Interviewer: The target is the ferredoxin subunit of 3-phenylpropionate/trans-cinnamate dioxygenase, from Actinomycetes.

Target sequence: MTGISGNDGSSTGIRVASVDDIPEGEGIAISSDITGTEDDIAILRDDDGTCWALNDTCTHETASLAEGWVEDGDVECPLHSSRFNLRTGKVDGLPATRDTVPHRVEVRDGEVYLFPGERP

Starting minibinder: SLYERLRRFFGRGDFSRRRVLFAFALIDNALANYDPREEARARRKLEALRERIERIMAEDPTFTRAERRRVRELLREAQRQFEELVAQ

Computed backbone of the complex, before any changes:
């Protein structure tokens, strides 16, 4: 393993994307093969430019939150408009009833670093 | 819904077509939940979703001419439905 954080669990993070590759209001999915987690992780860019991360699978039904709509601190699931708070993962809008899992993200020098399993 | 009309047209779709379908689902949701107090915001969201759809199709050469034409027809229909909501 050459230089990628998954080797010690310290907070070095995984560099996953350039911020400029994620339009505001959109997201990208990071494969669980990269993150080492059970599910993929969505990196979501809010309309103020801030990046966040949640488990990619919507808890209401099988849909990708990376393909949703990000605005005002929430992501909207594409299929049935379930909404989740970006910071806490808590459900903000039905029909989803189960919270999702947030993960810590840092942006440094225009690059997104993901810390799977760490809360923001 | 625009999503269901396109889903029937695509049939079994691959990853790119599923991404386009998701974007149309978001468009349907935005139209169904339209709030006239937030017209500018709704307009920006619909334009951003149209741009996302065009980007997906531009990046995947497997979309046929017929599929691109159908998608663009539905985008025009979405705009017409939005303008009707605005006029109410």
């Amino acid at each position: 393993m050459t230089g990628i954080s998954g080797n010690d669990g310290s907070s070095t993070g995984i560099r996953v994307a350039s911020v400029d590759d994620i339009p505001e209001g959109e997201g990208i999915a990071i494969s669980s093969d990269i993150t080492g987690t059970e599910d993929d992780i969505a990196i979501l860019r809010d309309d103020d430019g801030t990046c966040w991360a949640l488990n990619d699978t919507c808890t209401h039904e099988t849909a990708s939150l990376a393909e949703g709509w990000v605005e005002d601190g929430d992501v909207e699931c594409p299929l049935h408009s379930s909404r989740f708070n970006l910071r806490t993962g808590k459900v903000d809008g039905l029909p989803a009833t189960r919270d999702t899992v947030p993960h810590r993200v840092e942006v440094r020098d225009g690059e997104v670093y993901l810390f799977p399993g760490e809360r923001p | 819904s625009l999503y269901e009309r396109l889903r029937r047209f695509f049939g079994r779709g691959d990853f790119s077509r599923r991404r386009v379908l998701f974007a149309f689902a978001l468009i349907d949701n935005a139209l169904a939940n339209y709030d006239p107090r937030e017209e500018a915001r709704a307009r920006r969201k619909l334009e951003a979703l149209r741009e996302r759809i065009e980007r997906i199709m531009a990046e995947d050469p497997t979309f046929t001419r017929a599929e691109r034409r159908r998608v663009r027809e539905l985008l025009r229909e979405a705009q017409r439905q939005f303008e009707e909501l605005v006029a109410q």

Every structure and binding outcome here comes from computation, and none from measurement.

How does the binder variant F22→R bind compared with the starting design, our reference?

Designer: It is predicted to bind far more weakly. F22, on binder helix 2, rests against target A63, E67, P78 and L79. Arginine keeps only E67 of these and hydrogen-bonds to the backbone of target G27. The binder shifts, and its Y3 leaves target L79. New salt bridges form, but apparently cannot replace the lost contacts.

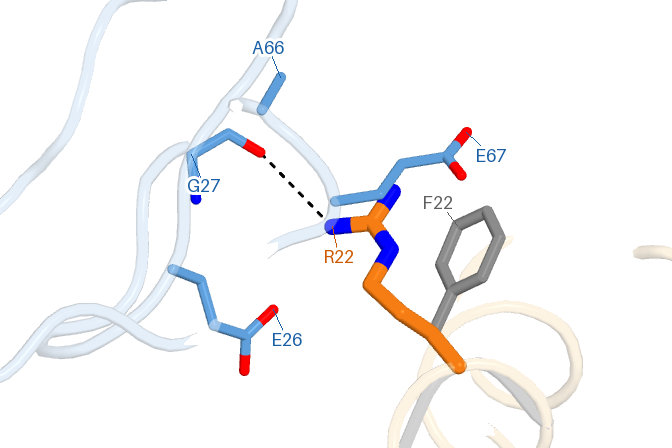
F22→R near target E26, G27 and E67, with the old binder laid onto the new pose, the old side chain gray, the new orange and target residues blue. These views use one predicted model apiece and draw its polar contacts as dashes; only those that persist from model to model count as bonds in the text.

Interviewer: In which direction does A48→N push binding?

Designer: Sharply downward in the prediction. A48, on binder helix 3, lies against target W69, and with asparagine the binder has no reliable placement. A short polar amide may be a poor neighbour for that aromatic ring.

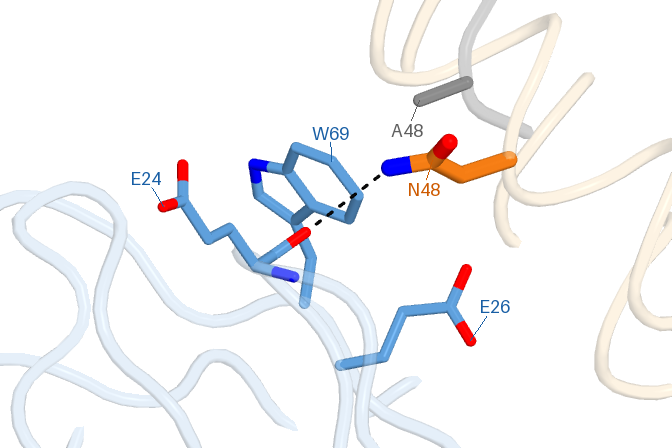
A48→N beside target E24, E26 and W69.

Interviewer: What does K45→E do to the strength of the complex?

Designer: It greatly weakens the modelled complex, leaving its arrangement uncertain. K45, on binder helix 3, lies along target W69 and forms a salt bridge with target E76. Reversing the charge probably turns that attraction into repulsion.

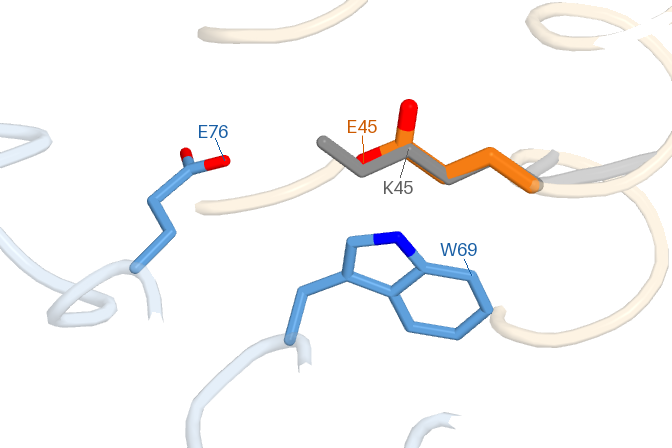
K45→E laid onto the reference pose, with target W69 and E76.

Interviewer: Will R19→Y/A25→I let the binder engage the target more strongly?

Designer: No, much less strongly, by prediction. On binder helix 2, I25 fits more closely against target P78 and L79 than alanine does. But Y19 touches target E67 without arginine's salt bridge, and binder Y3 loses target L79. Either mutation could be responsible.

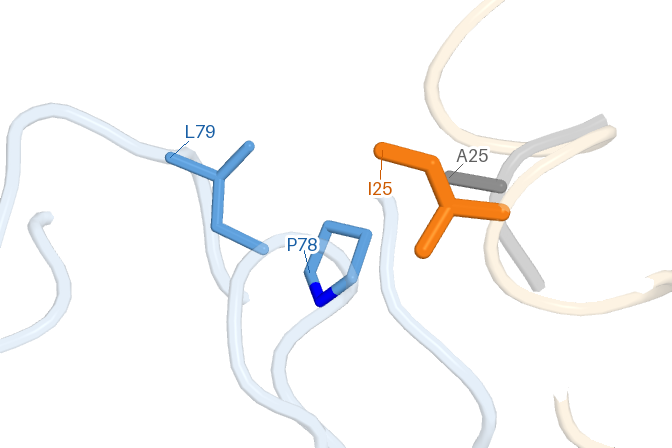
A25→I beside target P78 and L79.

Interviewer: Judge the F22→E/R55→K variant: does binding drop?

Designer: Yes, predicted binding drops steeply, and no dependable complex emerges. Glutamate replaces the ring covering target P78 and L79 and may repel target E67. On binder helix 3, the shorter lysine may not reproduce R55's salt bridge to target E26. The effects cannot be separated.

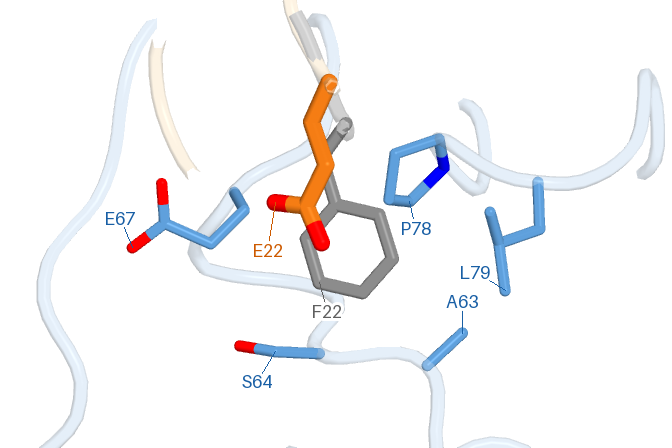
F22→E among target A63, E67, P78 and L79.

Interviewer: Describe how Q81→R binds compared with the reference.

Designer: It is predicted to bind more tightly and becomes the new reference. Position 81 is on binder helix 4, where neither residue keeps in touch with the target, so contacts do not explain the gain. Extra positive charge might help attract this acidic protein from a distance.

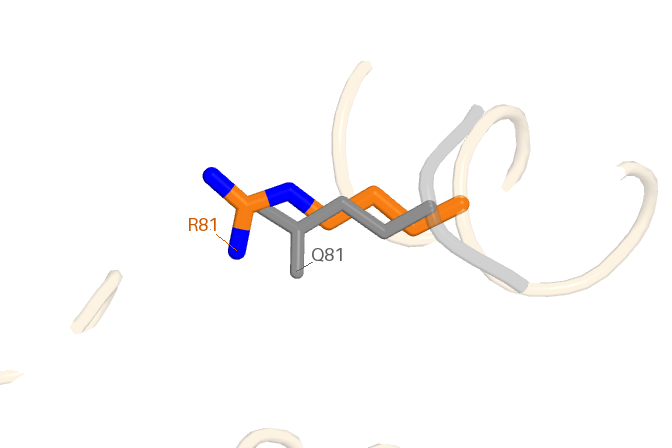
Q81→R, with no target residue close enough to draw.

Interviewer: Which way does L49→W/R52→N push binding?

Designer: Far downward, as computed, with no trustworthy pose. On binder helix 3, L49 only grazes target W69, but R52 forms a salt bridge with target E26 and hydrogen-bonds to the target backbone at G25, E67 and G68. Asparagine is neutral and probably too short for that network, while tryptophan may crowd the site.

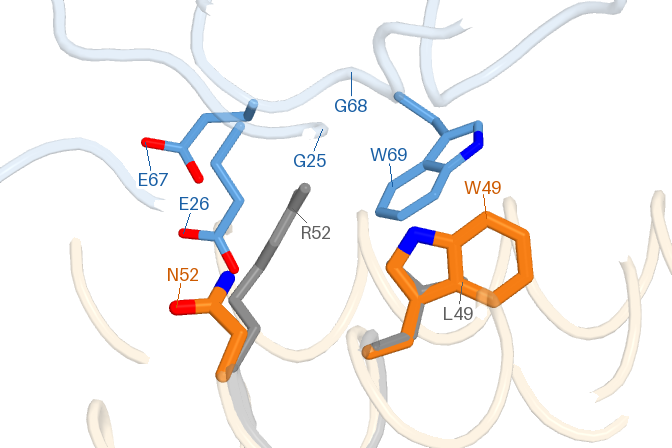
L49→W/R52→N laid onto the reference pose, with target G25, E26, E67, G68 and W69.

Interviewer: What does R18→Y/R19→Y do to the complex?

Designer: It weakens it greatly in the prediction. Binder position 18 loses a faint contact with target T62, and position 19 stays against target E67 but loses its salt bridge. Removing both positive charges from helix 2 plausibly costs attraction to the acidic surface.

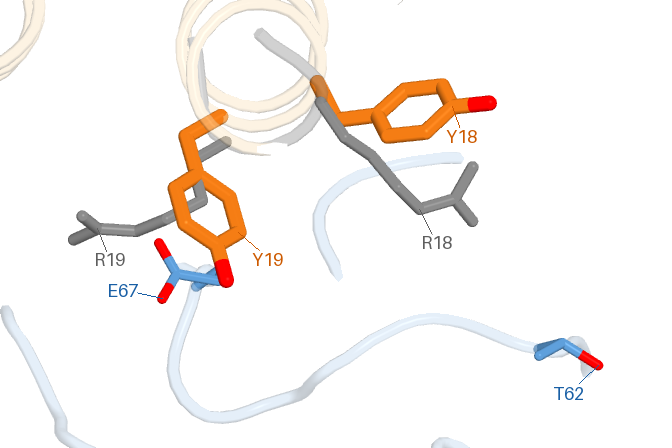
R18→Y/R19→Y near target T62 and E67.

Interviewer: Will L26→S/R44→H make the binder engage more strongly?

Designer: No, it is expected to engage far less strongly. L26, on binder helix 2, nestles among target G68, W69, E76 and P78, whereas little serine only skims the area. On helix 3, position 44 trades salt bridges with target D47 and E71 for contact with W69. Both the lost bulk and the lost charge may matter.

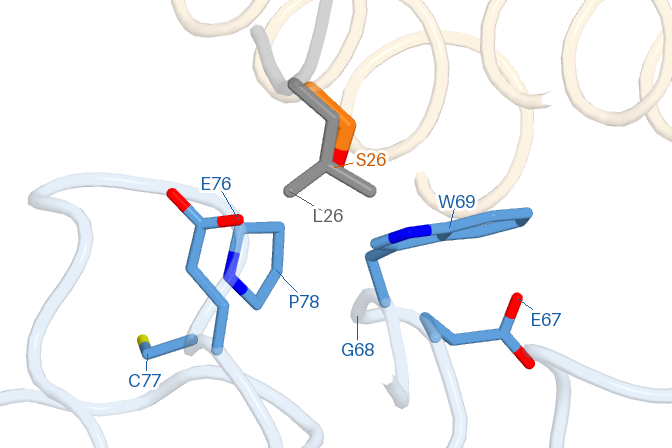
L26→S among target G68, W69, E76 and P78.

Interviewer: Judge R19→H/R52→Q: does binding fall?

Designer: Yes, computed binding falls a long way, and the binder cannot be placed with confidence. In the reference, these arginines pair with target E67 and E26, and binder R52 also holds the target backbone. Glutamine and a mostly neutral histidine probably cannot stand in for them.

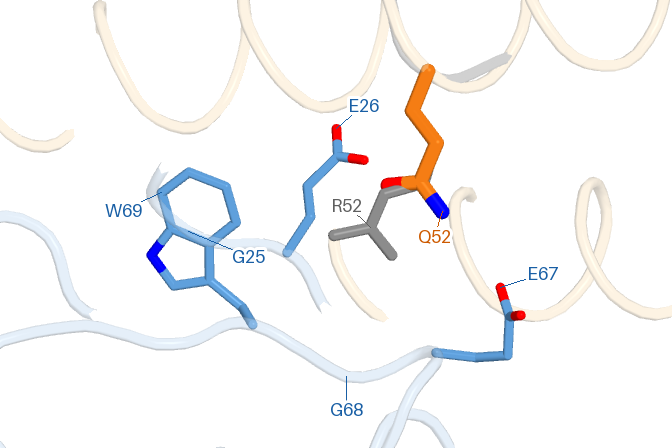
R52→Q laid onto the reference pose, with target G25, E26, E67 and G68.

Interviewer: How does F22→N/A48→K bind compared with the reference?

Designer: More tightly, by prediction, so both mutations join Q81→R in the reference. Binder N22 gives up target A63 and L79, but keeps P78 and adds a hydrogen bond to E67. Binder K48 keeps alanine's contact with target W69, and binder L49 settles against that ring. The salt bridge to target E67 passes from binder R19 to R18. Neither mutation can take the credit alone.

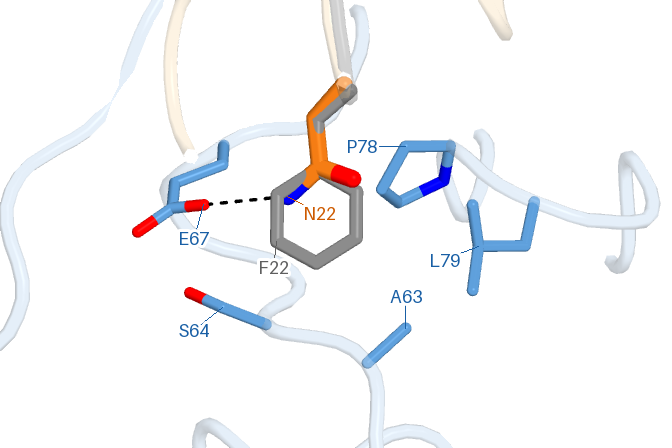
F22→N among target A63, E67, P78 and L79.

Interviewer: In which direction does N29→Q/R41→N move binding?

Designer: Downward, as modelled. N29, on binder helix 2, hydrogen-bonds to target S81 and the P78 backbone, and glutamine keeps only the S81 bond. R41, on binder helix 3, forms salt bridges with target E71 and D72, whereas asparagine just brushes E71. Either loss could contribute.

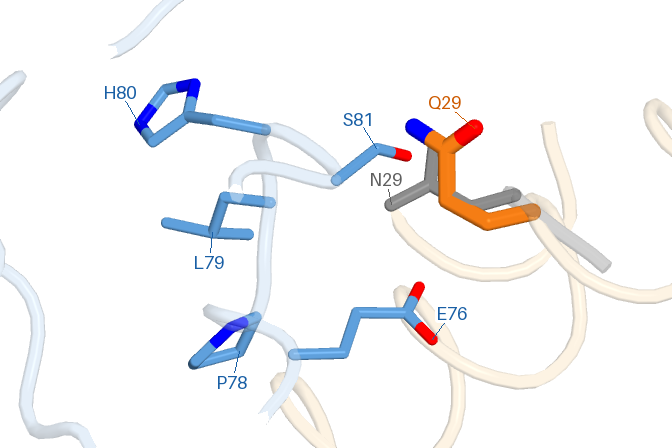
N29→Q near target P78 and S81.

Interviewer: What does R41→L/K45→Y do to the strength of the complex?

Designer: It is predicted to weaken it severely, with no convincing arrangement left. Neither new side chain is charged, so the salt bridges to target E71, D72 and E76 cannot form. Nonpolar and aromatic bulk seems a poor substitute along this acidic stretch.

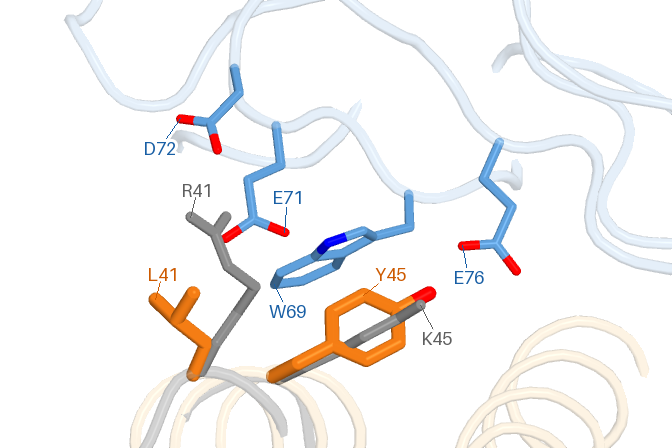
R41→L/K45→Y laid onto the reference pose, with target W69, E71, D72 and E76.

Interviewer: Will F15→W/R19→V let the binder engage more strongly?

Designer: No, about as strongly in the prediction, and the reference stays. On binder helix 2, either ring at 15 only grazes target E67, and V19 touches E67 as arginine does. Since binder R18 now supplies that salt bridge, the charge at 19 may be dispensable.

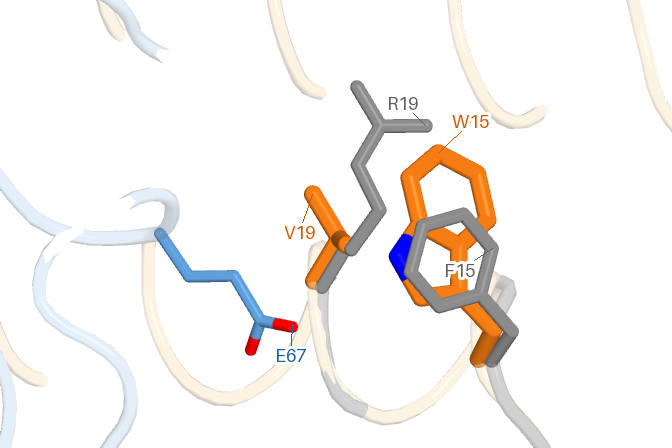
F15→W/R19→V beside target E67.

Interviewer: Judge F15→R/A40→D: does binding drop?

Designer: No, predicted binding holds about steady, and neither mutation is kept. Binder position 15 loses only its glancing contact with target E67, and position 40, on helix 3, makes no lasting contact either way. Both seem peripheral.

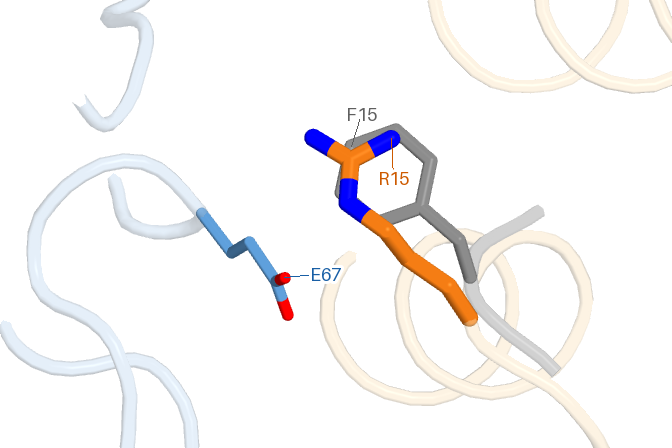
F15→R near target E67.

Interviewer: Describe how N29→Y binds compared with the reference.

Designer: It is expected to bind much as the reference does, so N29 stays. Tyrosine gives up the hydrogen bonds to target P78 and S81 and leans on S81 instead. The ring's contact may make up the difference.

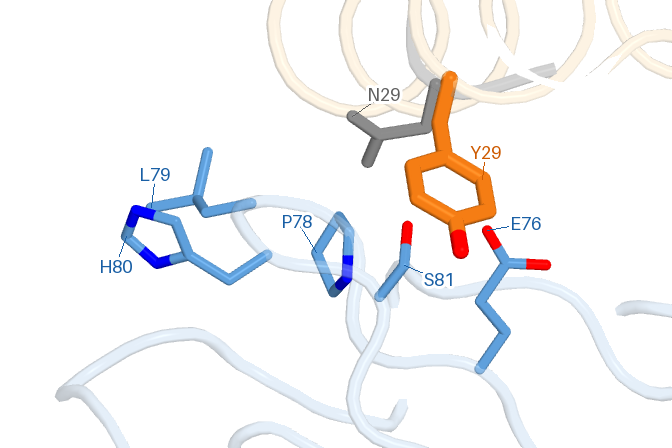
N29→Y near target P78 and S81.

Interviewer: Which way does K48→I push binding?

Designer: Downward in the prediction. Both side chains lie against target W69, so the contacts do not explain it. Lysine's charge may suit nearby target E24 and E26, or branched isoleucine may fit less comfortably.

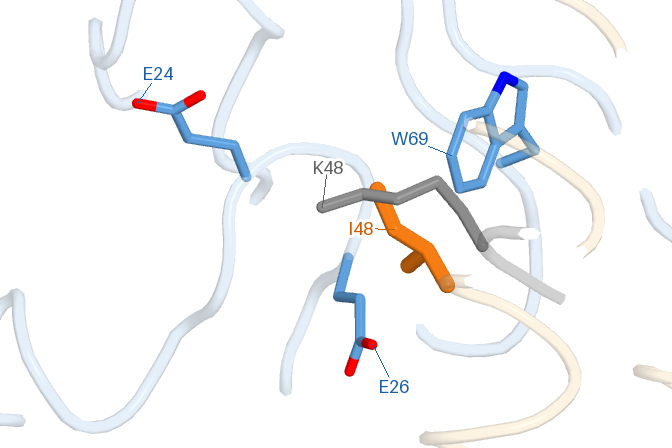
K48→I beside target E24, E26 and W69.

Interviewer: What does N22→Q do to the complex?

Designer: It weakens the modelled complex. Glutamine still touches target P78 but loses the hydrogen bond to target E67, whose salt bridge moves back from binder R18 to R19. The amide is the same, so the extra carbon probably puts it out of position.

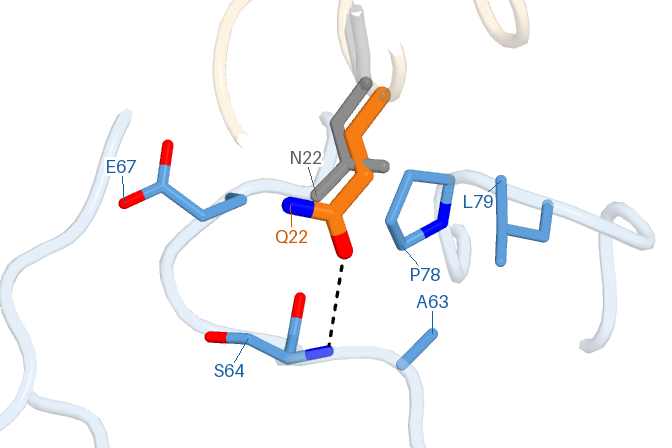
N22→Q among target A63, E67, P78 and L79.

Interviewer: Which design comes out best overall?

Designer: The one carrying F22→N/A48→K/Q81→R. It is predicted to bind far better than the start, with a confidently modelled interface.

Its sequence: SLYERLRRFFGRGDFSRRRVLNAFALIDNALANYDPREEARARRKLEKLRERIERIMAEDPTFTRAERRRVRELLREAQRRFEELVAQ

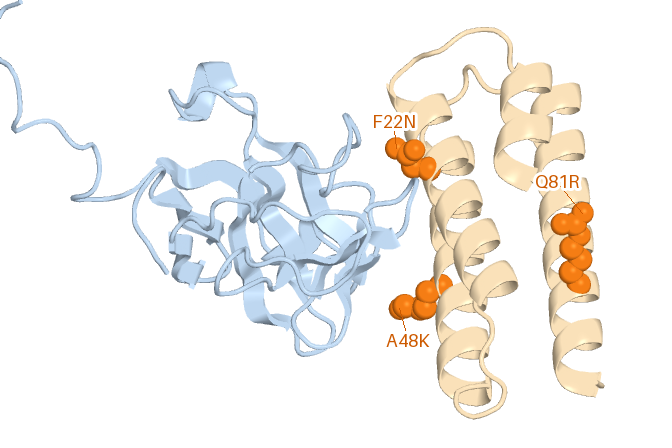
The whole final complex, with the target pale blue, the binder pale orange and side chains that differ from the start as orange spheres.

Interviewer: What does this target want from a binder?

Designer: The predictions favor long, positive side chains around a small nonpolar centre, presented by helices 2 and 3. Binder R41 pairs with target E71 and D72, K45 with target E76, R52 and R55 with target E26, and R18 with target E67. R52 also grips the target backbone. The case for K45 is clearest, since the others change only in paired mutations.

At the centre, they favor leucine at binder position 26, between target W69 and P78, with the carbon chains of binder K45, K48 and L49 against W69. Lysine beats isoleucine at 48. Alongside K48, position 22 does well with a short amide that hydrogen-bonds to target E67. Arginine at 81 helps from outside the interface. Binder positions 15, 29 and 40 tolerate some change, as does 19 once R18 holds the salt bridge.

The predictions argue against a negative charge at 45, asparagine at 48, and arginine or glutamine at 22. With less certainty about each residue's share, they also argue against shrinking L26 or stripping away the positive charges that form salt bridges with the target.